Target, Immunity protein 26 from Capnocytophaga: MKKHLLEGKVIGIPLGEQLFLTGLITRQNKDILLGYFFKQTYRNLPTITEWKPSEVCLICLFSALGIKNKEWEIIGDFPMWNRQEWEVPTFKLRDPINESVYYAIAYDDNIISSKRYRITEEEAEKYYRDGIYGYKAVEAVLSNKI

Starting design, a 76-residue minibinder: NEIIGETDLPLYDFIELLVESHERNGIFFIAGLYPDPDDPHKYVVVLEKQDGSEIYVNIVVDDDLIVKRFRMRDKN

Computed backbone of the complex, before any changes:
Amino acid sequence: MKKHLLEGKVIGIPLGEQLFLTGLITRQNKDILLGYFFKQTYRNLPTITEWKPSEVCLICLFSALGIKNKEWEIIGDFPMWNRQEWEVPTFKLRDPINESVYYAIAYDDNIISSKRYRITEEEAEKYYRDGIYGYKAVEAVLSNKI
Amino acid sequence: NEIIGETDLPLYDFIELLVESHERNGIFFIAGLYPDPDDPHKYVVVLEKQDGSEIYVNIVVDDDLIVKRFRMRDKN
Repeated sequence: MKKHLLEGKVIGIPLGEQLFLTGLITRQNKDILLGYFFKQTYRNLPTITEWKPSEVCLICLFSALGIKNKEWEIIGDFPMWNRQEWEVPTFKLRDPINESVYYAIAYDDNIISSKRYRITEEEAEKYYRDGIYGYKAVEAVLSNKI
Repeated sequence: NEIIGETDLPLYDFIELLVESHERNGIFFIAGLYPDPDDPHKYVVVLEKQDGSEIYVNIVVDDDLIVKRFRMRDKN
């Protein structure tokens, strides 16, 4: 497993015939990736020189399997990549037994470990869901956001 | 159907293995990781299938978050 080789890579996510979104891989822990996914749709994937970040619509941890099996395309290295500009956000976790209880999940900068602390439901509304998404789950979530 | 096992994988490597194995079978997933509120060595992983049904994986880790034991079952 190659350390951090995917950080700063721009990827294309196929959502249908002539329908793509893009994402930026900002952290990597082996085959677990942190992705920022952007709202701009494309009929055909742009070249890396044409691409720039648009409004973020999803940030999540996800599986590298879609990249490894070549279903998701790597567009190239983001030329303006600067790790410090792309924070690891806090995520929310709803207790599976006591559904009125929420936690904030704060990962370290390399997404190796995390800490949690209790938050209110109102506070949780500003965070993305914690969890490791399969790449097909990412496709489904993104399809619902466009 | 219940599967019981032992391993020595780091927690997130184990979760990635679960996600990968189910994706290879064409099953859509979102893996949720739920720490036990009272036991720092226990976790539940919830794998959500495309039809909304869930698989629960009860996990026991050591102090270094290495998965030692797990029990996987469908939740009806």

The site centers on the target loop from R129 to G134 and the helix that follows. Binder residues 29 and 31, leading into strand 2, form backbone hydrogen bonds with this loop, and the strand continues toward target L93, P96 and R116. Binder helix 1 covers target I32, L65 and I132, bordered by the charged K30, D31 and K68. All structures and binding outcomes here are computational estimates, and none has been measured.

Each variant is compared with its parent, the best design so far. Residues belong to the binder unless assigned to the target.

The first variant combines V19N, L33Q and E48F. V19 in helix 1 grazes target S63, I132 and G134, L33 in strand 2 grazes target L93 and D130, and E48 in strand 3 forms a salt bridge with target R129. The calculation strongly disfavors the combination and yields no reliable binding mode. Making two hydrophobic positions polar may disturb packing, but the individual effects are unresolved.

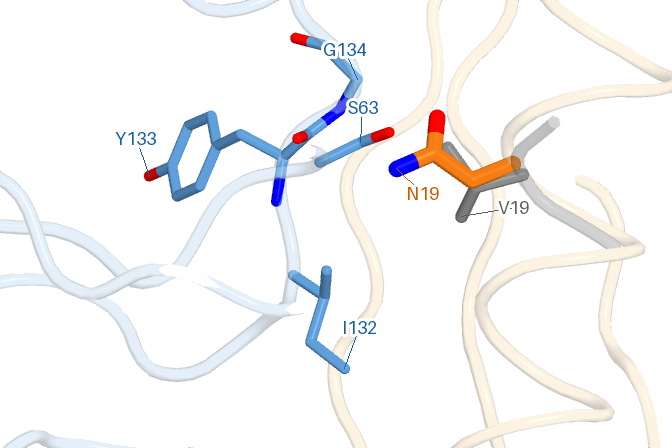
V19N is shown beside target S63, I132, Y133 and G134, with the old side chain gray, the new one orange and target residues blue. The close-ups each come from a single predicted structure, whose polar contacts are dashed; some don't hold up in repeat predictions, and the text doesn't count them.

Y56W enlarges a strand 4 residue that has no consistent target contact. The calculation is essentially indifferent, and the starting design remains the parent. The tryptophan reaches target P96 and I97, a gain possibly offset as E16 loses its hydrogen bond to target S63 and R24 its packing against target L65.

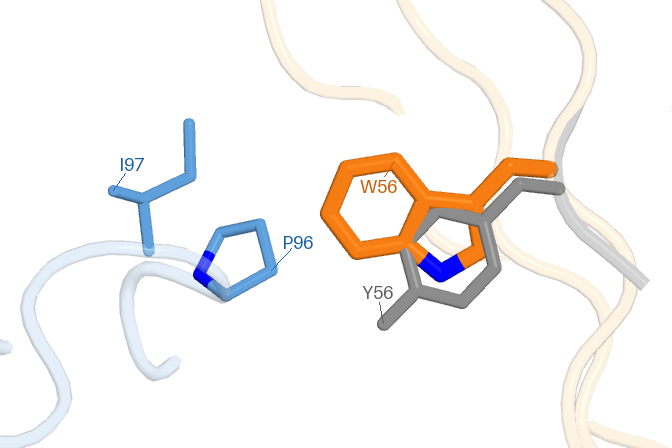
Y56W is shown with target P96 and I97.

F28P replaces a loop phenylalanine that rests on target K136, A137 and A140. This variant is favored by the calculation and becomes the parent. Proline keeps the contacts with target K136 and A137, while I30 gains one with target G131 and E16 loses its hydrogen bond to target S63. Proline's restricted backbone may prepare the loop for the pairing that follows it.

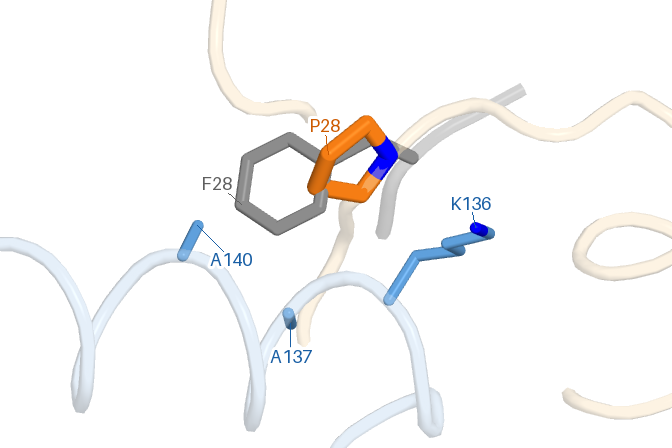
F28P is shown with target K136, A137 and A140.

D13Y, I30M and P35D are introduced together. D13 in helix 1 pairs with target K30, while in strand 2, I30 lies against target R129, G131 and Y133, and P35 against target R116. The variant is heavily disfavored, and its placement is uncertain. Removing a salt bridge, altering strand packing and exchanging proline for a charged residue could each contribute.

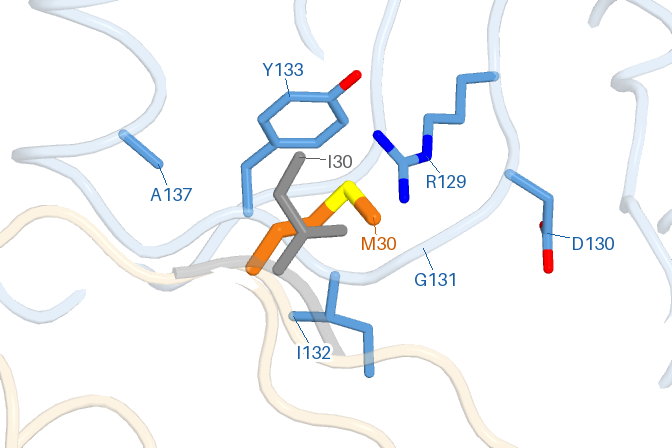
I30M is shown with target R129 through Y133 and A137.

Another variant carries R24V, F29H and P35Y. R24 in helix 1 brushes target L65, the F29 backbone bonds to target G134, and P35 meets target R116. The calculation disfavors this set by a wide margin, leaving no dependable interface to inspect. The loss of P35, shared with the preceding variant, may matter, although neither isolates it.

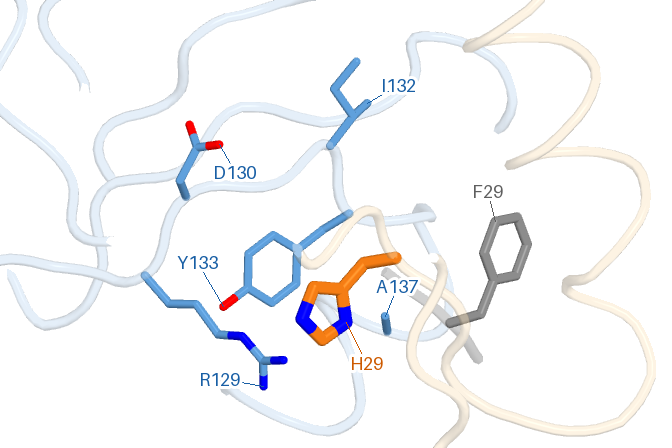
F29H is shown with target R129, D130, I132, Y133 and A137.

E48W substitutes a large aromatic group for the acid paired with target R129. It is disfavored by the calculation. The tryptophan only skims that arginine, and I15 loses contact with target I132. The cost could arise from the missing charge or from the bulk of the indole.

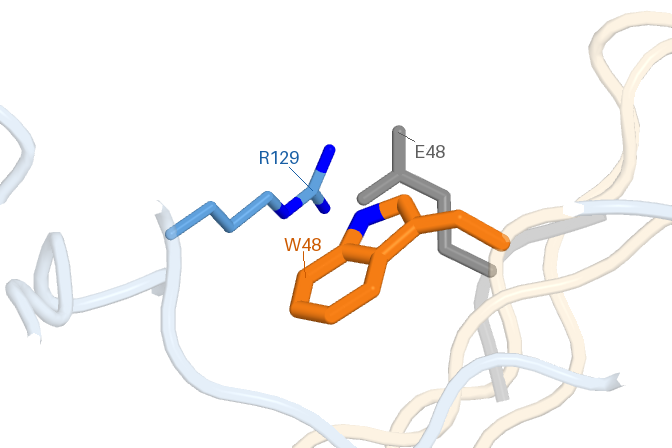
E48W is shown with target R129.

L33M changes a strand 2 leucine in marginal contact with target L93. The calculation strongly disfavors it, and no convincing complex emerges. The contacts do not explain so large an effect. Branched leucine may support the strand's position in a way that neither methionine nor the earlier glutamine does.

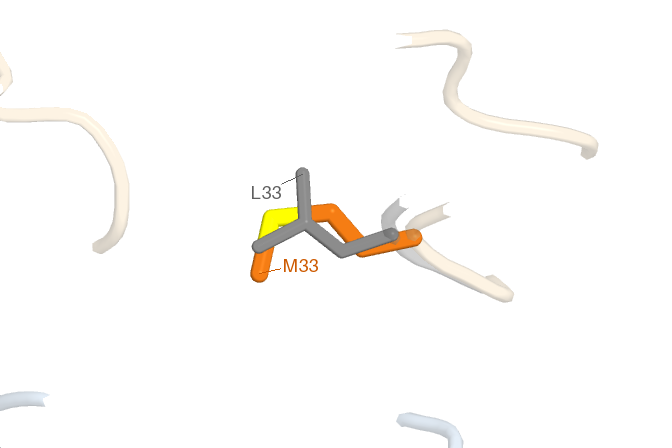
L33M is shown with no target residue near enough to draw.

E48F, now alone, places a phenyl ring where glutamate pairs with target R129. The calculation shows no clear preference, so E48 is retained. Phenylalanine lightly contacts target P96 and R129, and I15 again leaves target I132. Since both aromatic replacements remove the salt bridge, tryptophan's size is the likelier source of its penalty.

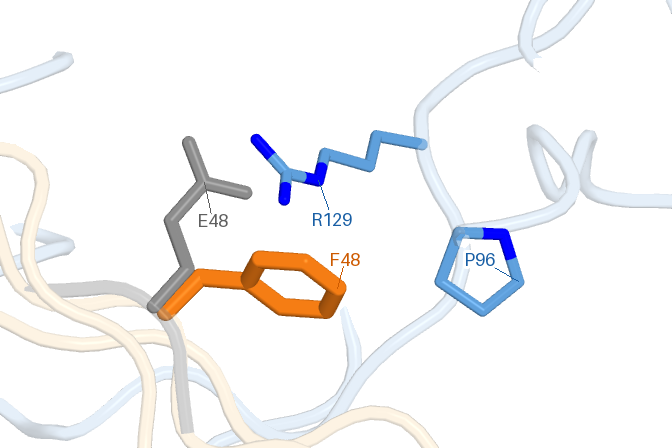
E48F is shown with target P96 and R129.

F29V shrinks the loop residue whose backbone bonds to target G134. Strongly favored by the calculation, it joins P28 in the new parent. The backbone bond persists, E16 regains its hydrogen bond to target S63, and E23 trades contacts with target S63 and L65 for a hydrogen bond to the backbone of target K136. Valine adds no contact of its own, so its beta-branched side chain may act by encouraging the extended backbone needed for pairing.

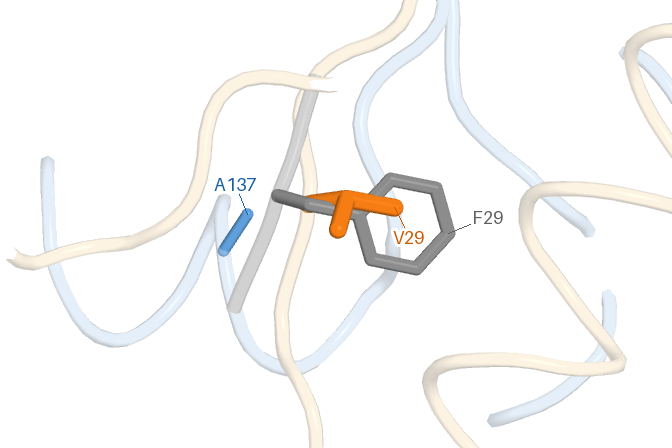
F29V is shown with target A137.

I15E, E20D and I30E are tested as a group. I15 covers target I132, E20 contacts target L65 and pairs with target K68, and I30 rests on target R129, G131 and Y133. The group is sharply disfavored and cannot be placed with confidence. Burying carboxylates in place of two isoleucines is a plausible cause, though neither replacement is tested alone.

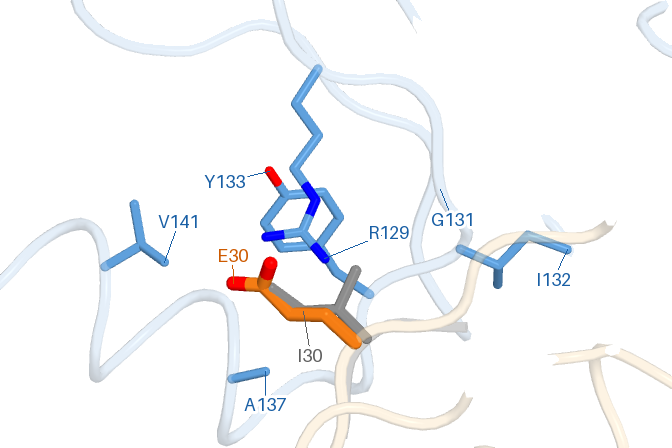
I30E, laid onto the parent's pose, is shown with target R129, G131, I132, Y133, A137 and V141.

R24N removes a positive charge that lies against target L65 and near target K68. The variant is neither favored nor disfavored, and the parent stands. Asparagine scarcely reaches the leucine, so reduced repulsion may balance reduced packing.

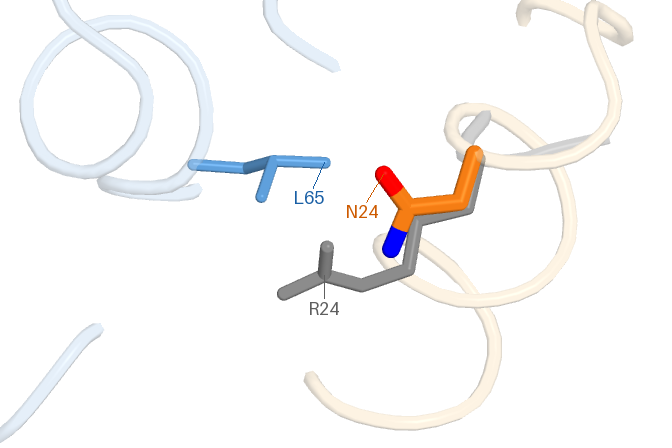
R24N is shown with target L65.

E20R reverses the charge of a helix 1 residue that touches target L65, pairs with target K68 and sits near target D31. The calculation disfavors the reversal. Arginine forms a salt bridge with target D31 but brings like charge close to target K68, while E23 loses packing against target Y135 and R24 against target L65. The new ion pair apparently does not compensate for these losses along the helix.

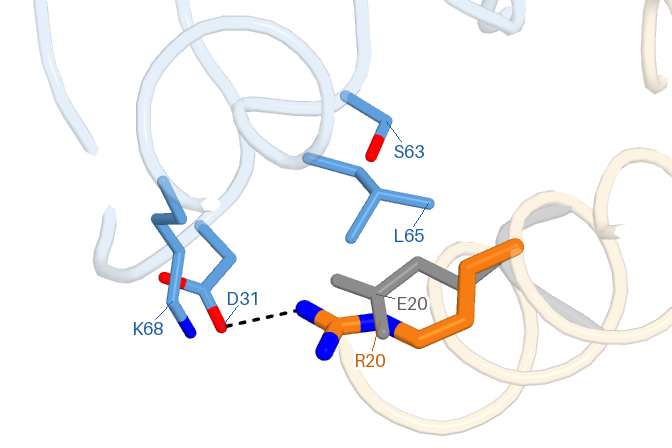
E20R is shown with target D31, S63, L65 and K68.

The next variant contains D13Q, E23S and A31L. D13 pairs with target K30, E23 hydrogen-bonds to the backbone of target Y135, K136 and A137, and the A31 backbone bonds to target I132. It is strongly disfavored by the calculation. Glutamine makes no lasting contact and serine only brushes target G134 and K136, whereas leucine keeps the backbone bond and adds packing against target I132. Losing the two acids probably contributes, since E23 appears to cap the start of the target helix, but the effects cannot be separated.

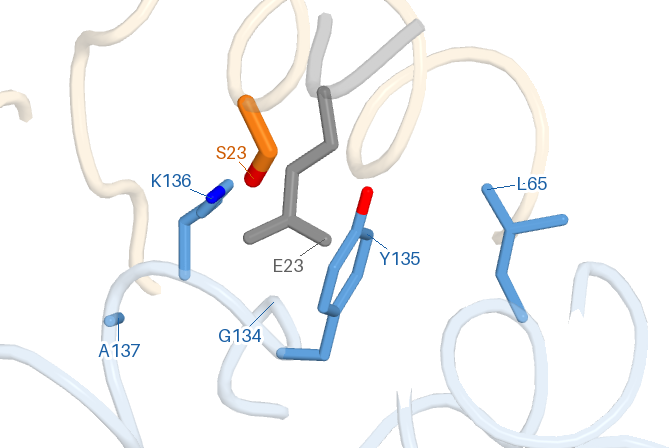
E23S is shown with target L65 and G134 through A137.

I30W enlarges the strand 2 side chain lying on target R129, G131 and Y133. The calculation rates it about level with the parent, which keeps I30. Tryptophan preserves those contacts, adds target L93 and D130, and hydrogen-bonds to the latter's backbone. The position seems to have room, but a broader footprint does not itself improve predicted binding.

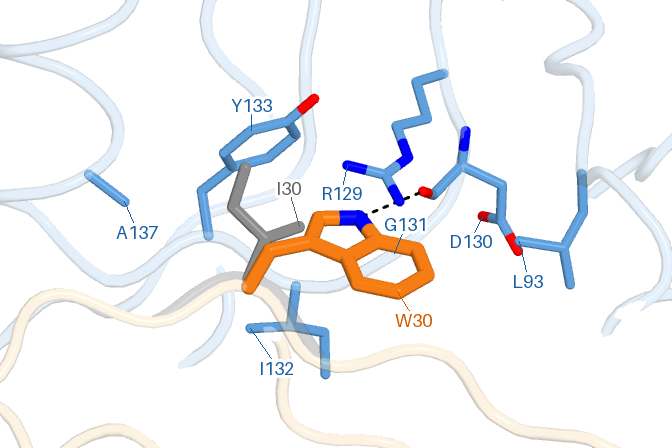
I30W is shown with target L93, R129 through Y133 and A137.

E20D, V44L and Y56W alter the helix and sheet together. E20 touches target L65 and pairs with target K68, V44 in strand 3 has no regular target partner, and Y56 grazes target P96. The calculation favors this variant, and all three replacements are carried forward. D20 keeps the leucine contact, gives up the salt bridge and takes over the hydrogen bond to target S63 from E16. L44 and W56 both meet target P96, while Y12 gains target I132 and Y34 gains target D95. Enclosing the proline with hydrophobic groups may help, as may the shorter acid, but no single replacement can be credited, and Y56W alone is neutral in the starting design.

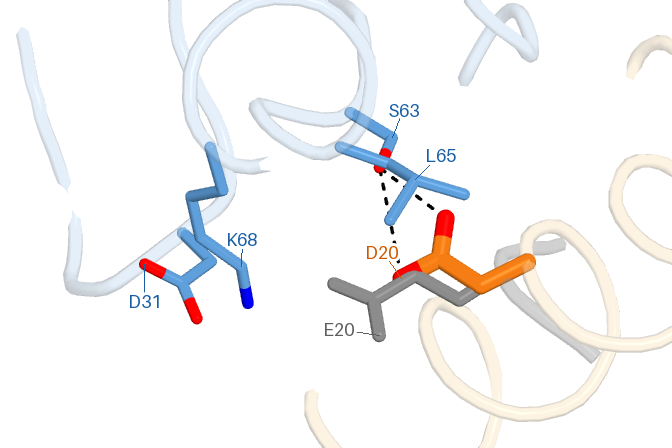
E20D is shown with target D31, S63, L65 and K68.

Y34N replaces a strand 2 tyrosine that lies across target L93, D95 and P96 and hydrogen-bonds to the backbone of target R94. The calculation registers little change, and Y34 stays. Asparagine retains only target P96, but V46 now reaches that proline and W56 reaches target I97, which may compensate.

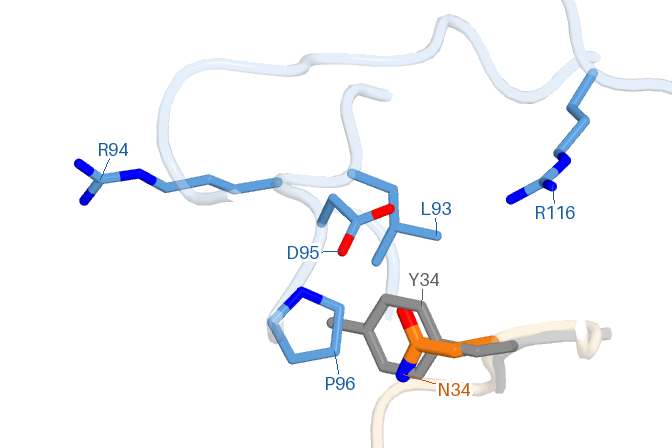
Y34N is shown with target L93 through P96 and R116.

Y12E puts an acid in place of the helix 1 ring covering target I32 and I132. Neither version is clearly favored, so the parent is unchanged. Glutamate instead hydrogen-bonds to target N29 and pairs with target K30, suggesting that polar contacts can substitute for hydrophobic ones here.

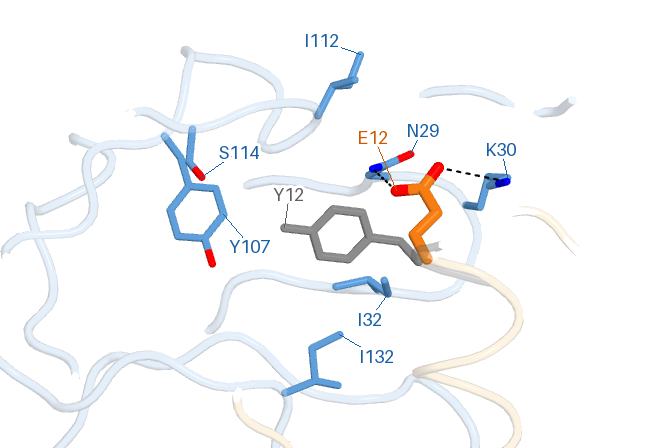
Y12E is shown with nearby target residues, including N29, K30, I32 and I132.

The best design overall carries E20D, F28P, F29V, V44L and Y56W. The calculation strongly favors it over the start and predicts its interface with confidence.

Its sequence is: NEIIGETDLPLYDFIELLVDSHERNGIPVIAGLYPDPDDPHKYLVVLEKQDGSEIWVNIVVDDDLIVKRFRMRDKN

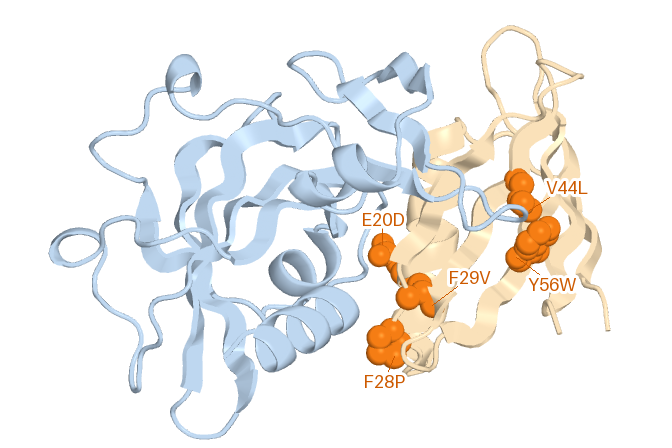
The whole complex is shown with the target pale blue, the binder pale orange and side chains that differ from the start as orange spheres.

The predictions favor a binder whose backbone at positions 29 and 31 pairs with target G134 and I132, approached through proline at 28 and valine at 29. These two replacements have the clearest individual support. Along strand 2, position 30 accepts isoleucine or tryptophan, leucine is preferred at 33, and proline is prudently kept at 35. In helix 1, the favored arrangement places hydrophobic I15 on target I132, with acids at 13 for target K30, at 20 beside target S63, and at 23 for the backbone at the start of the target helix. Hydrophobic groups at 44 and 56 surround target P96. Much of the evidence for these helix and sheet positions comes from combined replacements.

Positions 12, 24 and 34 tolerate the polar replacements tested singly. The predictions argue against arginine at 20, methionine at 33 and tryptophan at 48 and, less specifically, against combinations that put charges at 15 and 30 or remove the acids at 13 and 23.